Designing a minibinder against an archaeal CopG domain protein

A tyrosine flanked by two acidic residues sits on a helix of the target, an archaeal ribbon-helix-helix CopG domain-containing protein.

The target sequence, which may be one domain of the protein, is: MNMGADVGIVRSTGKVVGAKLTRNEICQINKLVEAGLYLNPSDFIREAVREKLASIKVIEYRDVDCETAKKEVAGYFQMKDEAYASDASTDLQLDYELVCNIMDDLEKEGKMETVE

The starting binder, 80 residues long, is: DSELRLEPVLMTLAYRDAEGRRRRKTFPIFVLTRRTGDRVTRLALIVPAEAYEILQRLRDLSAKEGDRPHDGKRLRRRRQ

The predicted pose of the binder on its target:
């Protein structure tokens, strides 16, 4: 299938990543392909990877030093006047615990106050 | 010099379920950190999908204005 309709589904622009499978694993995959449950062994592997990735999630944060993070959090609150730590963490892509620690520091410095 | 580590950690989430009941659930997660001297920076969390869904629900509630239950820290600027 070299096109694309449609199937819309087959897009072969990804990076190739290899892994060694046991003979038994290969045999089992081939039986499933022969039974028509998957188009080919690669189809099975892609589906297995997708299922595994769906069972875990990665929450990535920016790798910035504490001084830069503190400046960004302070700037965030200059723009937003009032916000939750979770809002700042999400919008700045900074670790939630780091943001909370920074907000505690800003409060101790008298620059911020808690909203109840 | 810096060093990367992937550490197992227990994360406890306190949230409200669909019936409004308070729940507390603990998840094993992995934390990717970078250590530089005495400083440790978290670069990523690797969490089960259930924990991620709970975190997204908390974010969605936080983003809505009005009558929201809040278990997070909220601050405002004392002066401009």
């Amino acid at each position: 299938m070299n096109m694309g309709a449609d199937v819309g589904i087959v897009r072969s622009t990804g990076k190739v990543v290899g892994a060694k499978l046991t003979r038994n694993e290969i045999c089992q995959i081939n039986k499933l392909v022969e039974a028509g449950l998957y188009l080919n062994p690669s189809d099975f592997i892609r589906e297995a990877v997708r299922e595994k990735l769906a069972s875990i999630k990665v929450i990535e944060y920016r790798d910035v030093d504490c001084e830069t993070a503190k400046k960004e959090v302070a700037g965030y609150f200059q723009m937003k006047d009032e916000a939750y730590a979770s809002d700042a963490s999400t919008d700045l892509q900074l670790d939630y615990e780091l943001v909370c620690n920074i907000m505690d520091d800003l409060e101790k410095e008298g620059k911020m106050e808690t909203v109840e | 010099d810096s060093e990367l580590r992937l550490e197992p950690v227990l994360m406890t989430l306190a949230y409200r379920d669909a019936e409004g009941r308070r729940r507390r659930k603990t998840f094993p997660i992995f934390v990717l950190t970078r250590r530089t001297g005495d400083r440790v920076t978290r670069l990523a969390l690797i969490v089960p999908a259930e924990a991620y869904e709970i975190l997204q629900r908390l974010r969605d509630l936080s983003a809505k204005e009005g009558d929201r239950p809040h278990d997070g820290k909220r601050l405002r600027r004392r002066r401009q």

That tyrosine is target Y96, between D95 and E97. At the start, binder residues 43 to 47 pair as a strand with target K57 to Y61, while binder residues 73 to 78 run between target segments D81 to A85 and K111 to V115. All structures and binding changes described here are computational predictions, not experimental observations. Each step mutates the working design, meaning the best binder so far.

1. The loop mutation D60V increases predicted affinity. The aspartate has no steady partner, whereas valine packs against target S86 and Y96 and makes a backbone hydrogen bond to S86. Binder L55 and Q56 also settle against target I59. A small nonpolar side chain probably suits this spot because it can be buried without the cost of stripping water from a charge. D60V is carried forward.

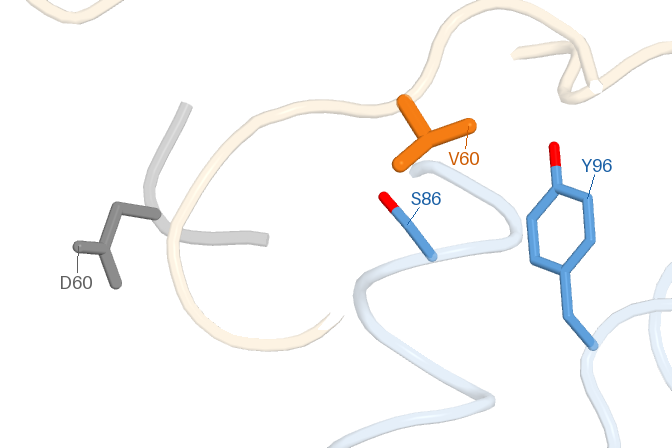
D60V beside target S86 and Y96, with the old binder laid onto the new pose, the old side chain gray, the new one orange and target residues blue. The close-ups each come from a single predicted structure, whose polar contacts are dashed; the discussion ignores those that don't recur across predictions.

2. Q56R/R59K/L75A is predicted to destabilize the complex. Alanine keeps the backbone bond to target A83 but loses leucine's packing against target F77, M103, M112 and T114. Binder position 56 also stops packing against target I59, and position 59 loses its salt bridge to target D87. Uncovering a largely hydrophobic patch is a plausible cost, though the three effects cannot be separated. The set is dropped.

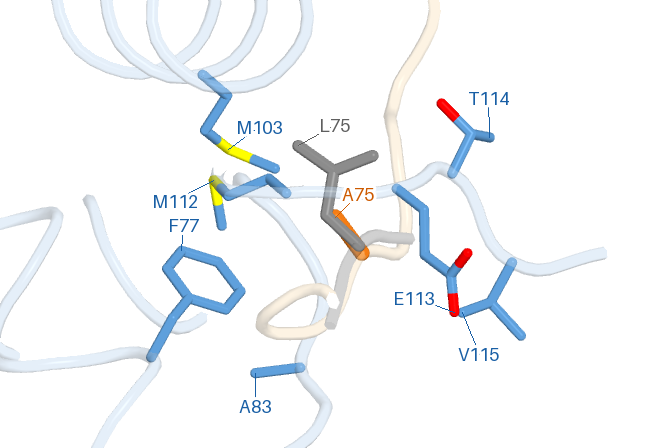
L75A with target F77, A83, M103 and M112 to V115.

3. With A63I/H70I/D71V, predicted affinity increases. All three strand positions lie near target Y96. Both isoleucines pack against it, as their predecessors do, although position 70 gives up a hydrogen bond to target E97. At position 71, a barely engaged aspartate becomes a valine resting on target A85, Y96 and C100. Better nonpolar cover around the tyrosine is the likely benefit, and all three mutations join the working design.

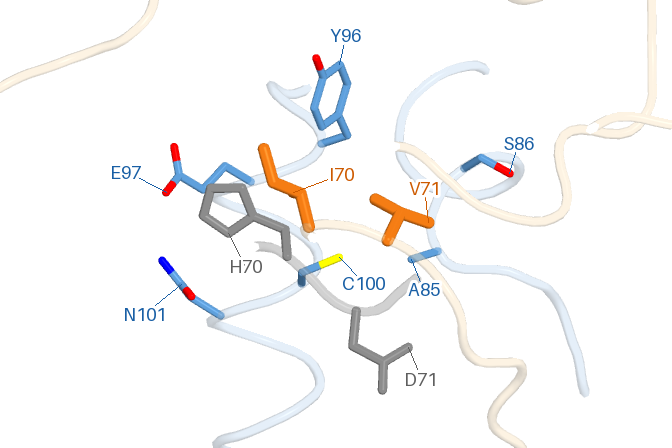
H70I and D71V near target A85, Y96, E97 and C100.

4. R68K/K73R/L75H leaves predicted affinity about the same. Lysine 68 preserves the salt bridge to target E97, but arginine 73 loses those to target D104 and E107, and histidine 75 only brushes the target where leucine packs. The contacts do not explain why these losses cost so little, and the result cautions against treating binder L75 as indispensable. The working design stands.

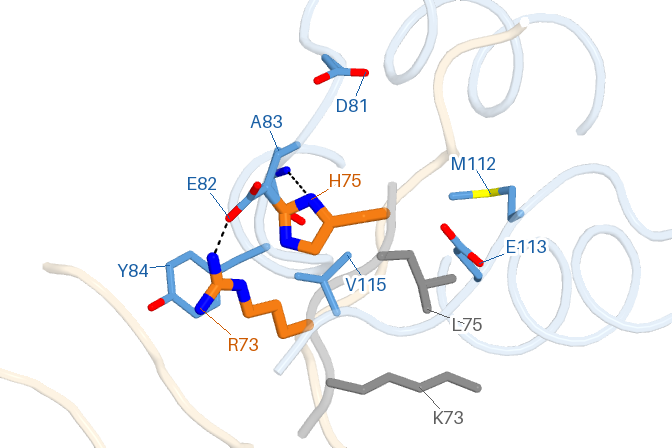
L75H and K73R with target D81 to Y84, M112, E113 and V115.

5. Predicted affinity decreases sharply with L43V/V47T/Y52F. In the working design, L43 and V47 make backbone bonds to target Y61 and K57, and the binder's helical Y52 lies against target K57 and I59. The mutant cannot be placed reliably on the target, so its contacts are unknown. A shorter side chain at 43, added polarity at 47 or the missing hydroxyl at 52 might disturb the strand pairing or the binder's fold. None is kept.

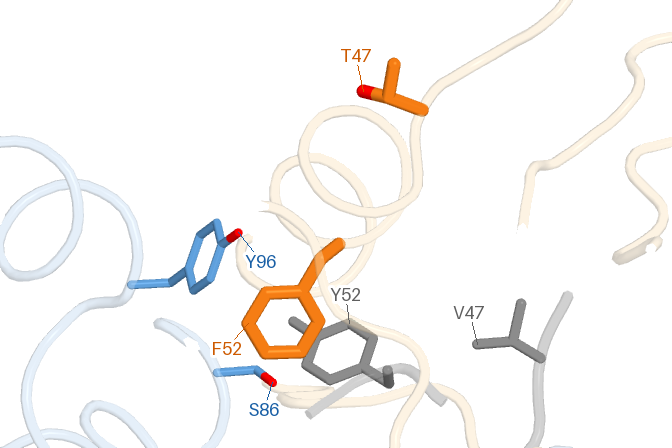
V47T and Y52F, with the old binder laid onto the new pose and target S86 and Y96 drawn.

6. V60I/V71R/K73R is predicted to destabilize the complex. Isoleucine 60 still touches target S86 but lacks the backbone bond, and arginine 71 gives up valine's packing on target A85, Y96 and C100. Arginine 73 retains the salt bridges to target D104 and E107. The cost therefore probably lies in the extra bulk at 60 or the return of a charge at 71, and the set is discarded.

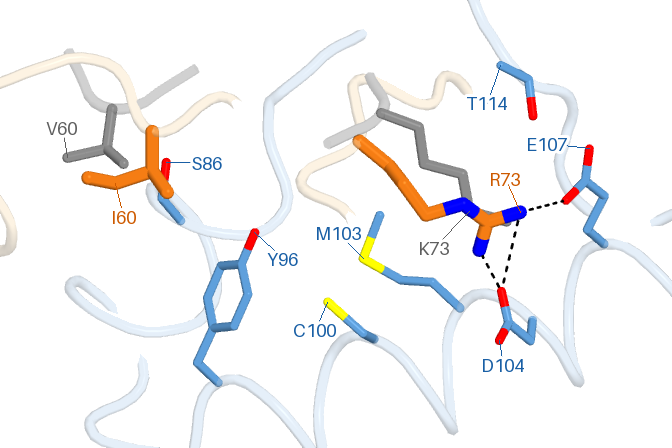
K73R and V60I among target S86, Y96, D104 and E107.

7. L45I/I46W/K73R has little effect on predicted affinity. On the pairing strand, isoleucine 45 keeps the backbone bond to target I59, and tryptophan 46 turns a glancing contact into packing on target I56 and V58. Arginine 73 adds hydrogen bonds to target A85 and T114. Losses elsewhere, including the salt bridge from binder R42 to target E97, may offset these gains. The mutations are left behind.

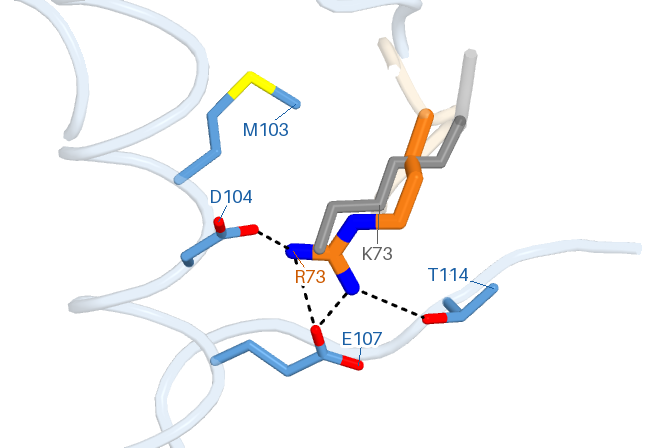
K73R with target M103, D104, E107 and T114.

8. R59P is predicted to leave the stability of the complex essentially unchanged. In this binder loop, proline keeps arginine's packing against target Y84 but cannot form its salt bridge to target D87. That bridge appears to be worth little, perhaps because water competes well for surface charges. The working design retains arginine.

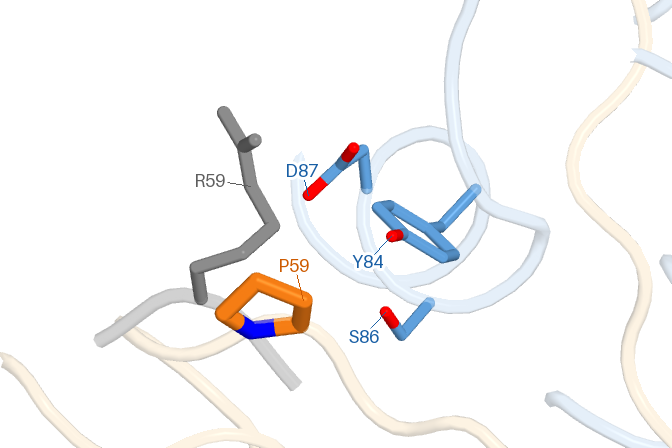
R59P beside target Y84, S86 and D87.

9. Predicted affinity holds steady with R68A/R77G/R78M. Removing the three arginines removes salt bridges to target E97, D81 and E113, respectively. However, glycine 77 and methionine 78 preserve the backbone bonds to target D81 and K111, and methionine packs along target G110 to E113. Near the binder's C terminus, backbone pairing seems to matter more than charge. The set is not adopted.

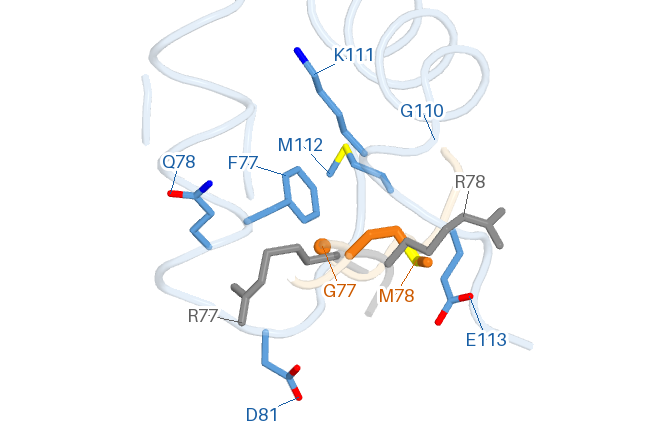
R78M and R77G with target F77, Q78, D81 and G110 to E113.

10. Q56M/R59P/R68H produces no clear change in predicted affinity. Methionine 56, on the binder helix, packs against target I59 and T90, which glutamine only grazes. Proline again rests on target Y84, and histidine 68 replaces the salt bridge to target E97 with a hydrogen bond and packing. Binder R42 also loses its bridge to that glutamate. Gains and losses may cancel, and the working design stays as it is.

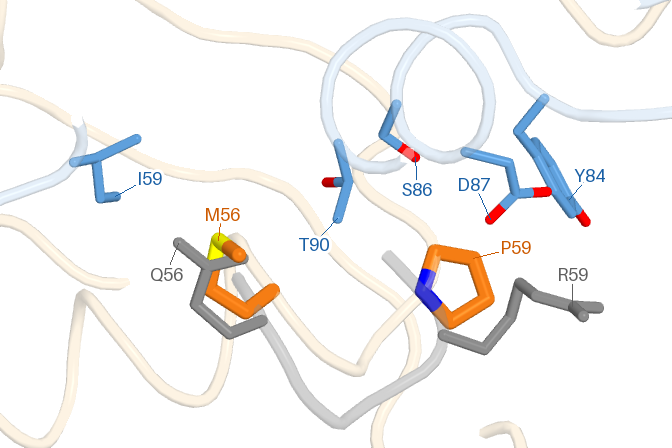
R59P and Q56M near target I59, Y84, D87 and T90.

11. R16I is predicted neither to stabilize nor to destabilize the complex appreciably. Position 16 lies on the binder's first strand, where neither side chain has a lasting contact with the target. This presumably explains why exchanging a charge for a hydrocarbon matters so little. Arginine stays.

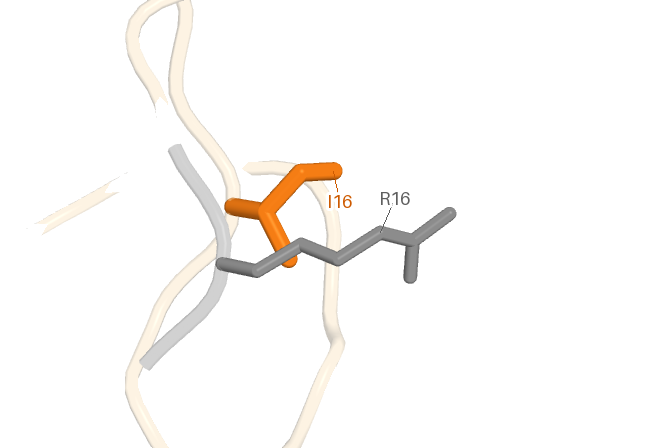
R16I, with no target residue close enough to be drawn.

12. Q56R/V60I/I70V decreases predicted affinity. Arginine 56 only skims target T90, isoleucine 60 again lacks the backbone bond to target S86, and the shorter valine 70 keeps its packing on target Y96 but not E97. Q56R and V60I have each appeared in an earlier unfavorable set, which casts suspicion on both without isolating either. All three are dropped.

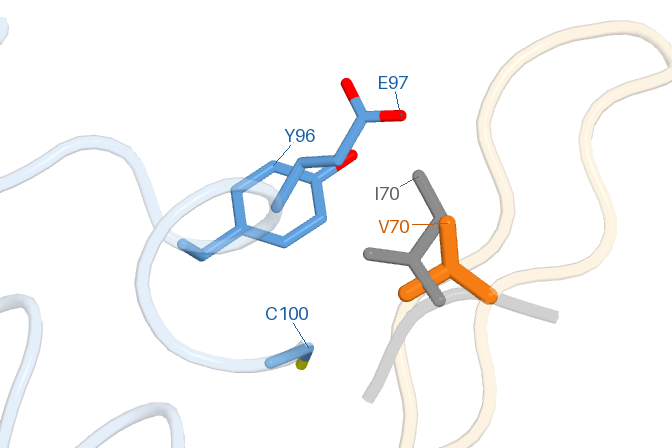
I70V beside target Y96, E97 and C100.

13. R42K/R59P/R68H is predicted to stabilize the complex. Lysine 42, on the pairing strand, keeps the salt bridge to target D95, loses the one to target E97 and packs against target Y61. Proline 59 and histidine 68 behave as in step 10. Meanwhile, binder V60 and G72 gain backbone hydrogen bonds to target Y96, and V60 packs against it. Since R59P is neutral alone and with Q56M/R68H, the benefit may come from the way this combination seats the binder around the tyrosine. All three are carried forward.

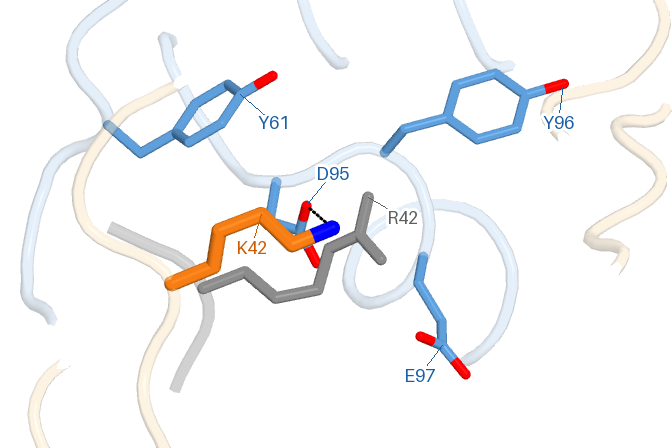
R42K with target Y61, D95, Y96 and E97.

14. With L55M/I63V/R77K, predicted affinity is about the same. Methionine 55 reproduces leucine's contacts with target I59 and T90, and valine 63 still lies against target Y96. Lysine 77 loses the salt bridge to target D81 while keeping the backbone bond. These positions appear to tolerate chemically similar replacements, but the working design is not changed.

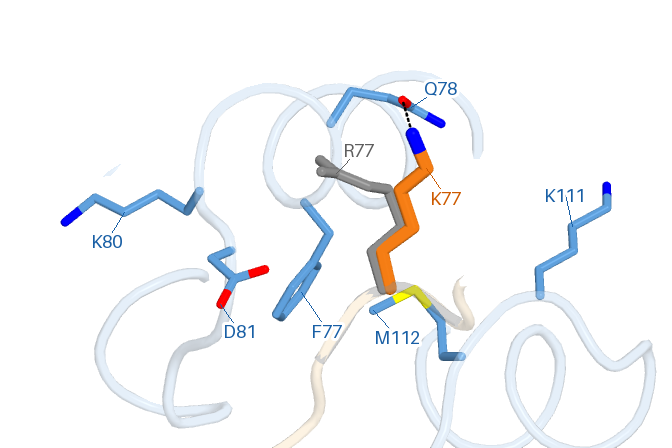
R77K near target F77, Q78, D81 and M112.

15. Predicted affinity increases with K42R/E65Y. Restoring arginine 42 gives up packing on target Y61 but lets its broad guanidinium group bridge both target D95 and E97. Strand position 65 has no steady target contact before or after, while binder L61 gains a backbone bond to target Y96. Because the opposite exchange at 42 also accompanies a gain, arginine cannot simply take the credit, and the tyrosine at 65 may act indirectly. Both mutations enter the working design.

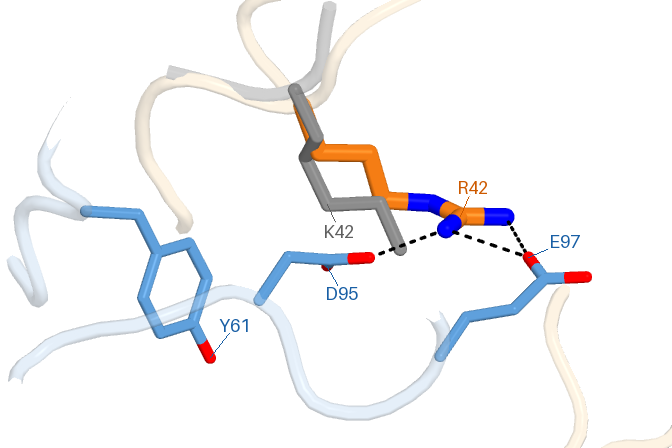
K42R with target Y61, D95 and E97.

16. R34K leaves predicted affinity much as it is. From the binder's second strand, either side chain forms a salt bridge with target D63, suggesting that a positive charge on a long arm suffices for this contact. The working design keeps R34.

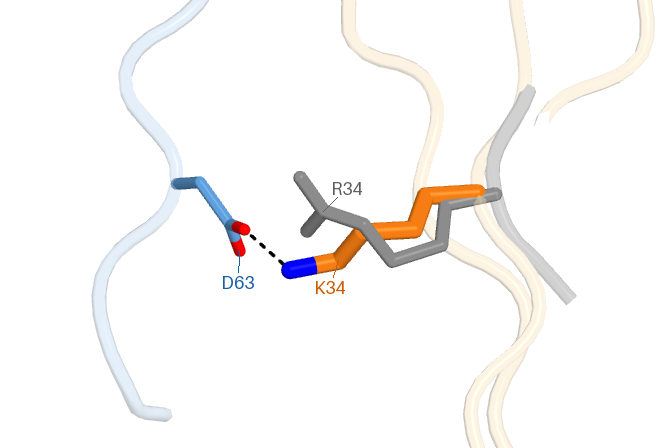
R34K beside target D63.

17. R34L/Q56S/S62N is predicted to destabilize the complex. Leucine cannot form the salt bridge to target D63, while positions 56 and 62 have only marginal contacts before and after. Binder V60 and L61 also lose their backbone bonds to target Y96. Either the missing charge or the looser hold on the tyrosine could account for the result. The set is discarded.

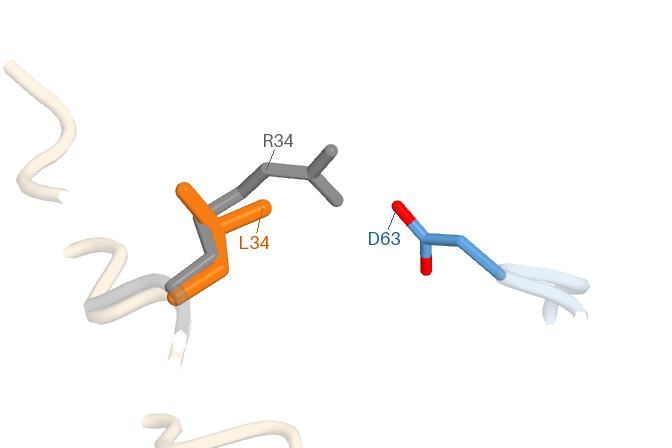
R34L beside target D63.

18. Predicted affinity decreases with I46W/V47Y/R74H. Tryptophan 46 adds packing on target I56 and V58, and tyrosine 47 reaches target I59. Histidine 74, however, makes a hydrogen bond to target E82 in place of a salt bridge. Binder L55 also loses its packing on target I59, and binder V60 its hold on target Y96. As I46W is tolerated in step 7, crowding at 47 or lost charge at 74 seems the likelier cause. None is retained.

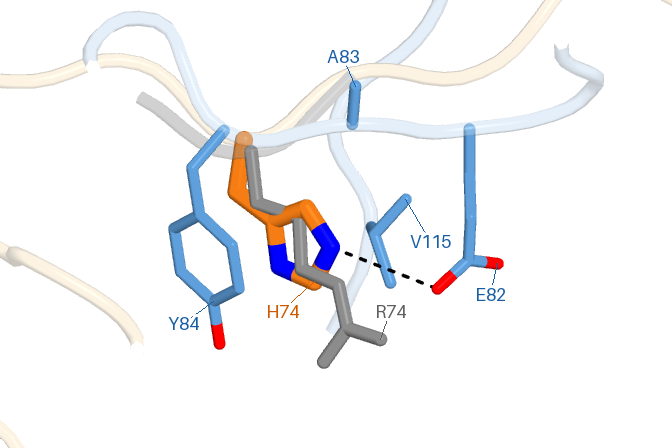
R74H with target E82, A83, Y84 and V115.

19. A49L/R77Y/R78K makes no appreciable difference to predicted affinity. The three positions keep their backbone bonds to target S55, D81 and K111, respectively. Tyrosine 77 trades a salt bridge with target D81 for packing on target F77, and lysine 78 packs against target E113 without bridging to it. As in step 9, the preserved backbone pairing may explain the tolerance. The working design stands.

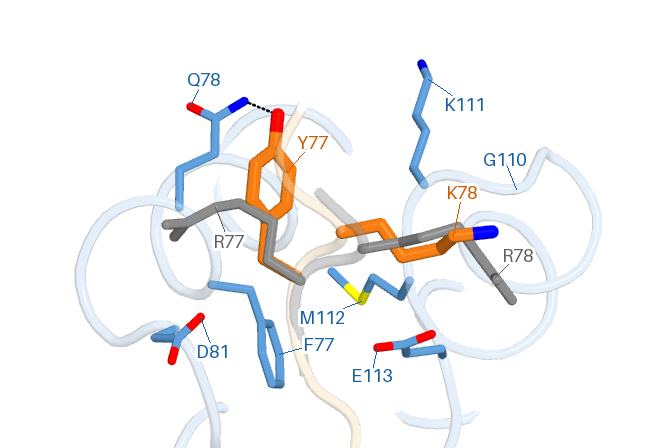
R77Y and R78K with target F77, Q78, D81 and G110 to E113.

The best design is the one from step 15. It differs from the start by R59P/D60V/A63I/E65Y/R68H/H70I/D71V, its predicted affinity is far higher, and its interface is modelled with confidence.

Its sequence is: DSELRLEPVLMTLAYRDAEGRRRRKTFPIFVLTRRTGDRVTRLALIVPAEAYEILQRLPVLSIKYGDHPIVGKRLRRRRQ

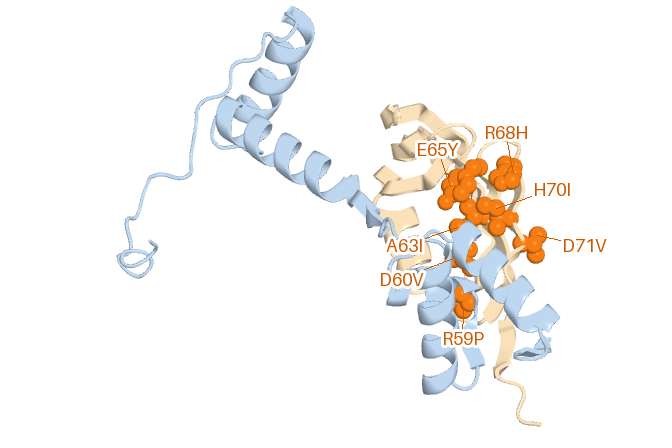
The whole final complex, with the target pale blue, the binder pale orange and the side chains that differ from the start as orange spheres.

The predictions favor a binder that surrounds target Y96 with compact nonpolar side chains and backbone hydrogen bonds. Valine at binder position 60 has the most direct support. Isoleucines at 63 and 70 and valine at 71 are supported as a group, and binder P59, Y65 and H68 likewise enter only in combinations.

Two stretches of backbone pairing complete the frame. Along target S55 to Y61, the favored binder keeps aliphatic residues at 43, 45 and 47, with its Y52 alongside. In the second stretch, binder L75 covers target M103 and M112, although histidine is tolerated in one set, and positions 77 and 78 accept varied side chains. Arginine or lysine suits binder positions 34, 42 and 73, facing target D63, D95/E97 and D104/E107, while binder R74 pairs with target E82.

The predictions argue against charge at binder positions 60 and 71, and most strongly against changing L43, V47 and Y52 together. With less certainty, because the mutations come in groups, they also disfavor isoleucine at 60, arginine at 56, a bulky ring at 47, alanine at 75, and loss of the positive charge at 34 or 74.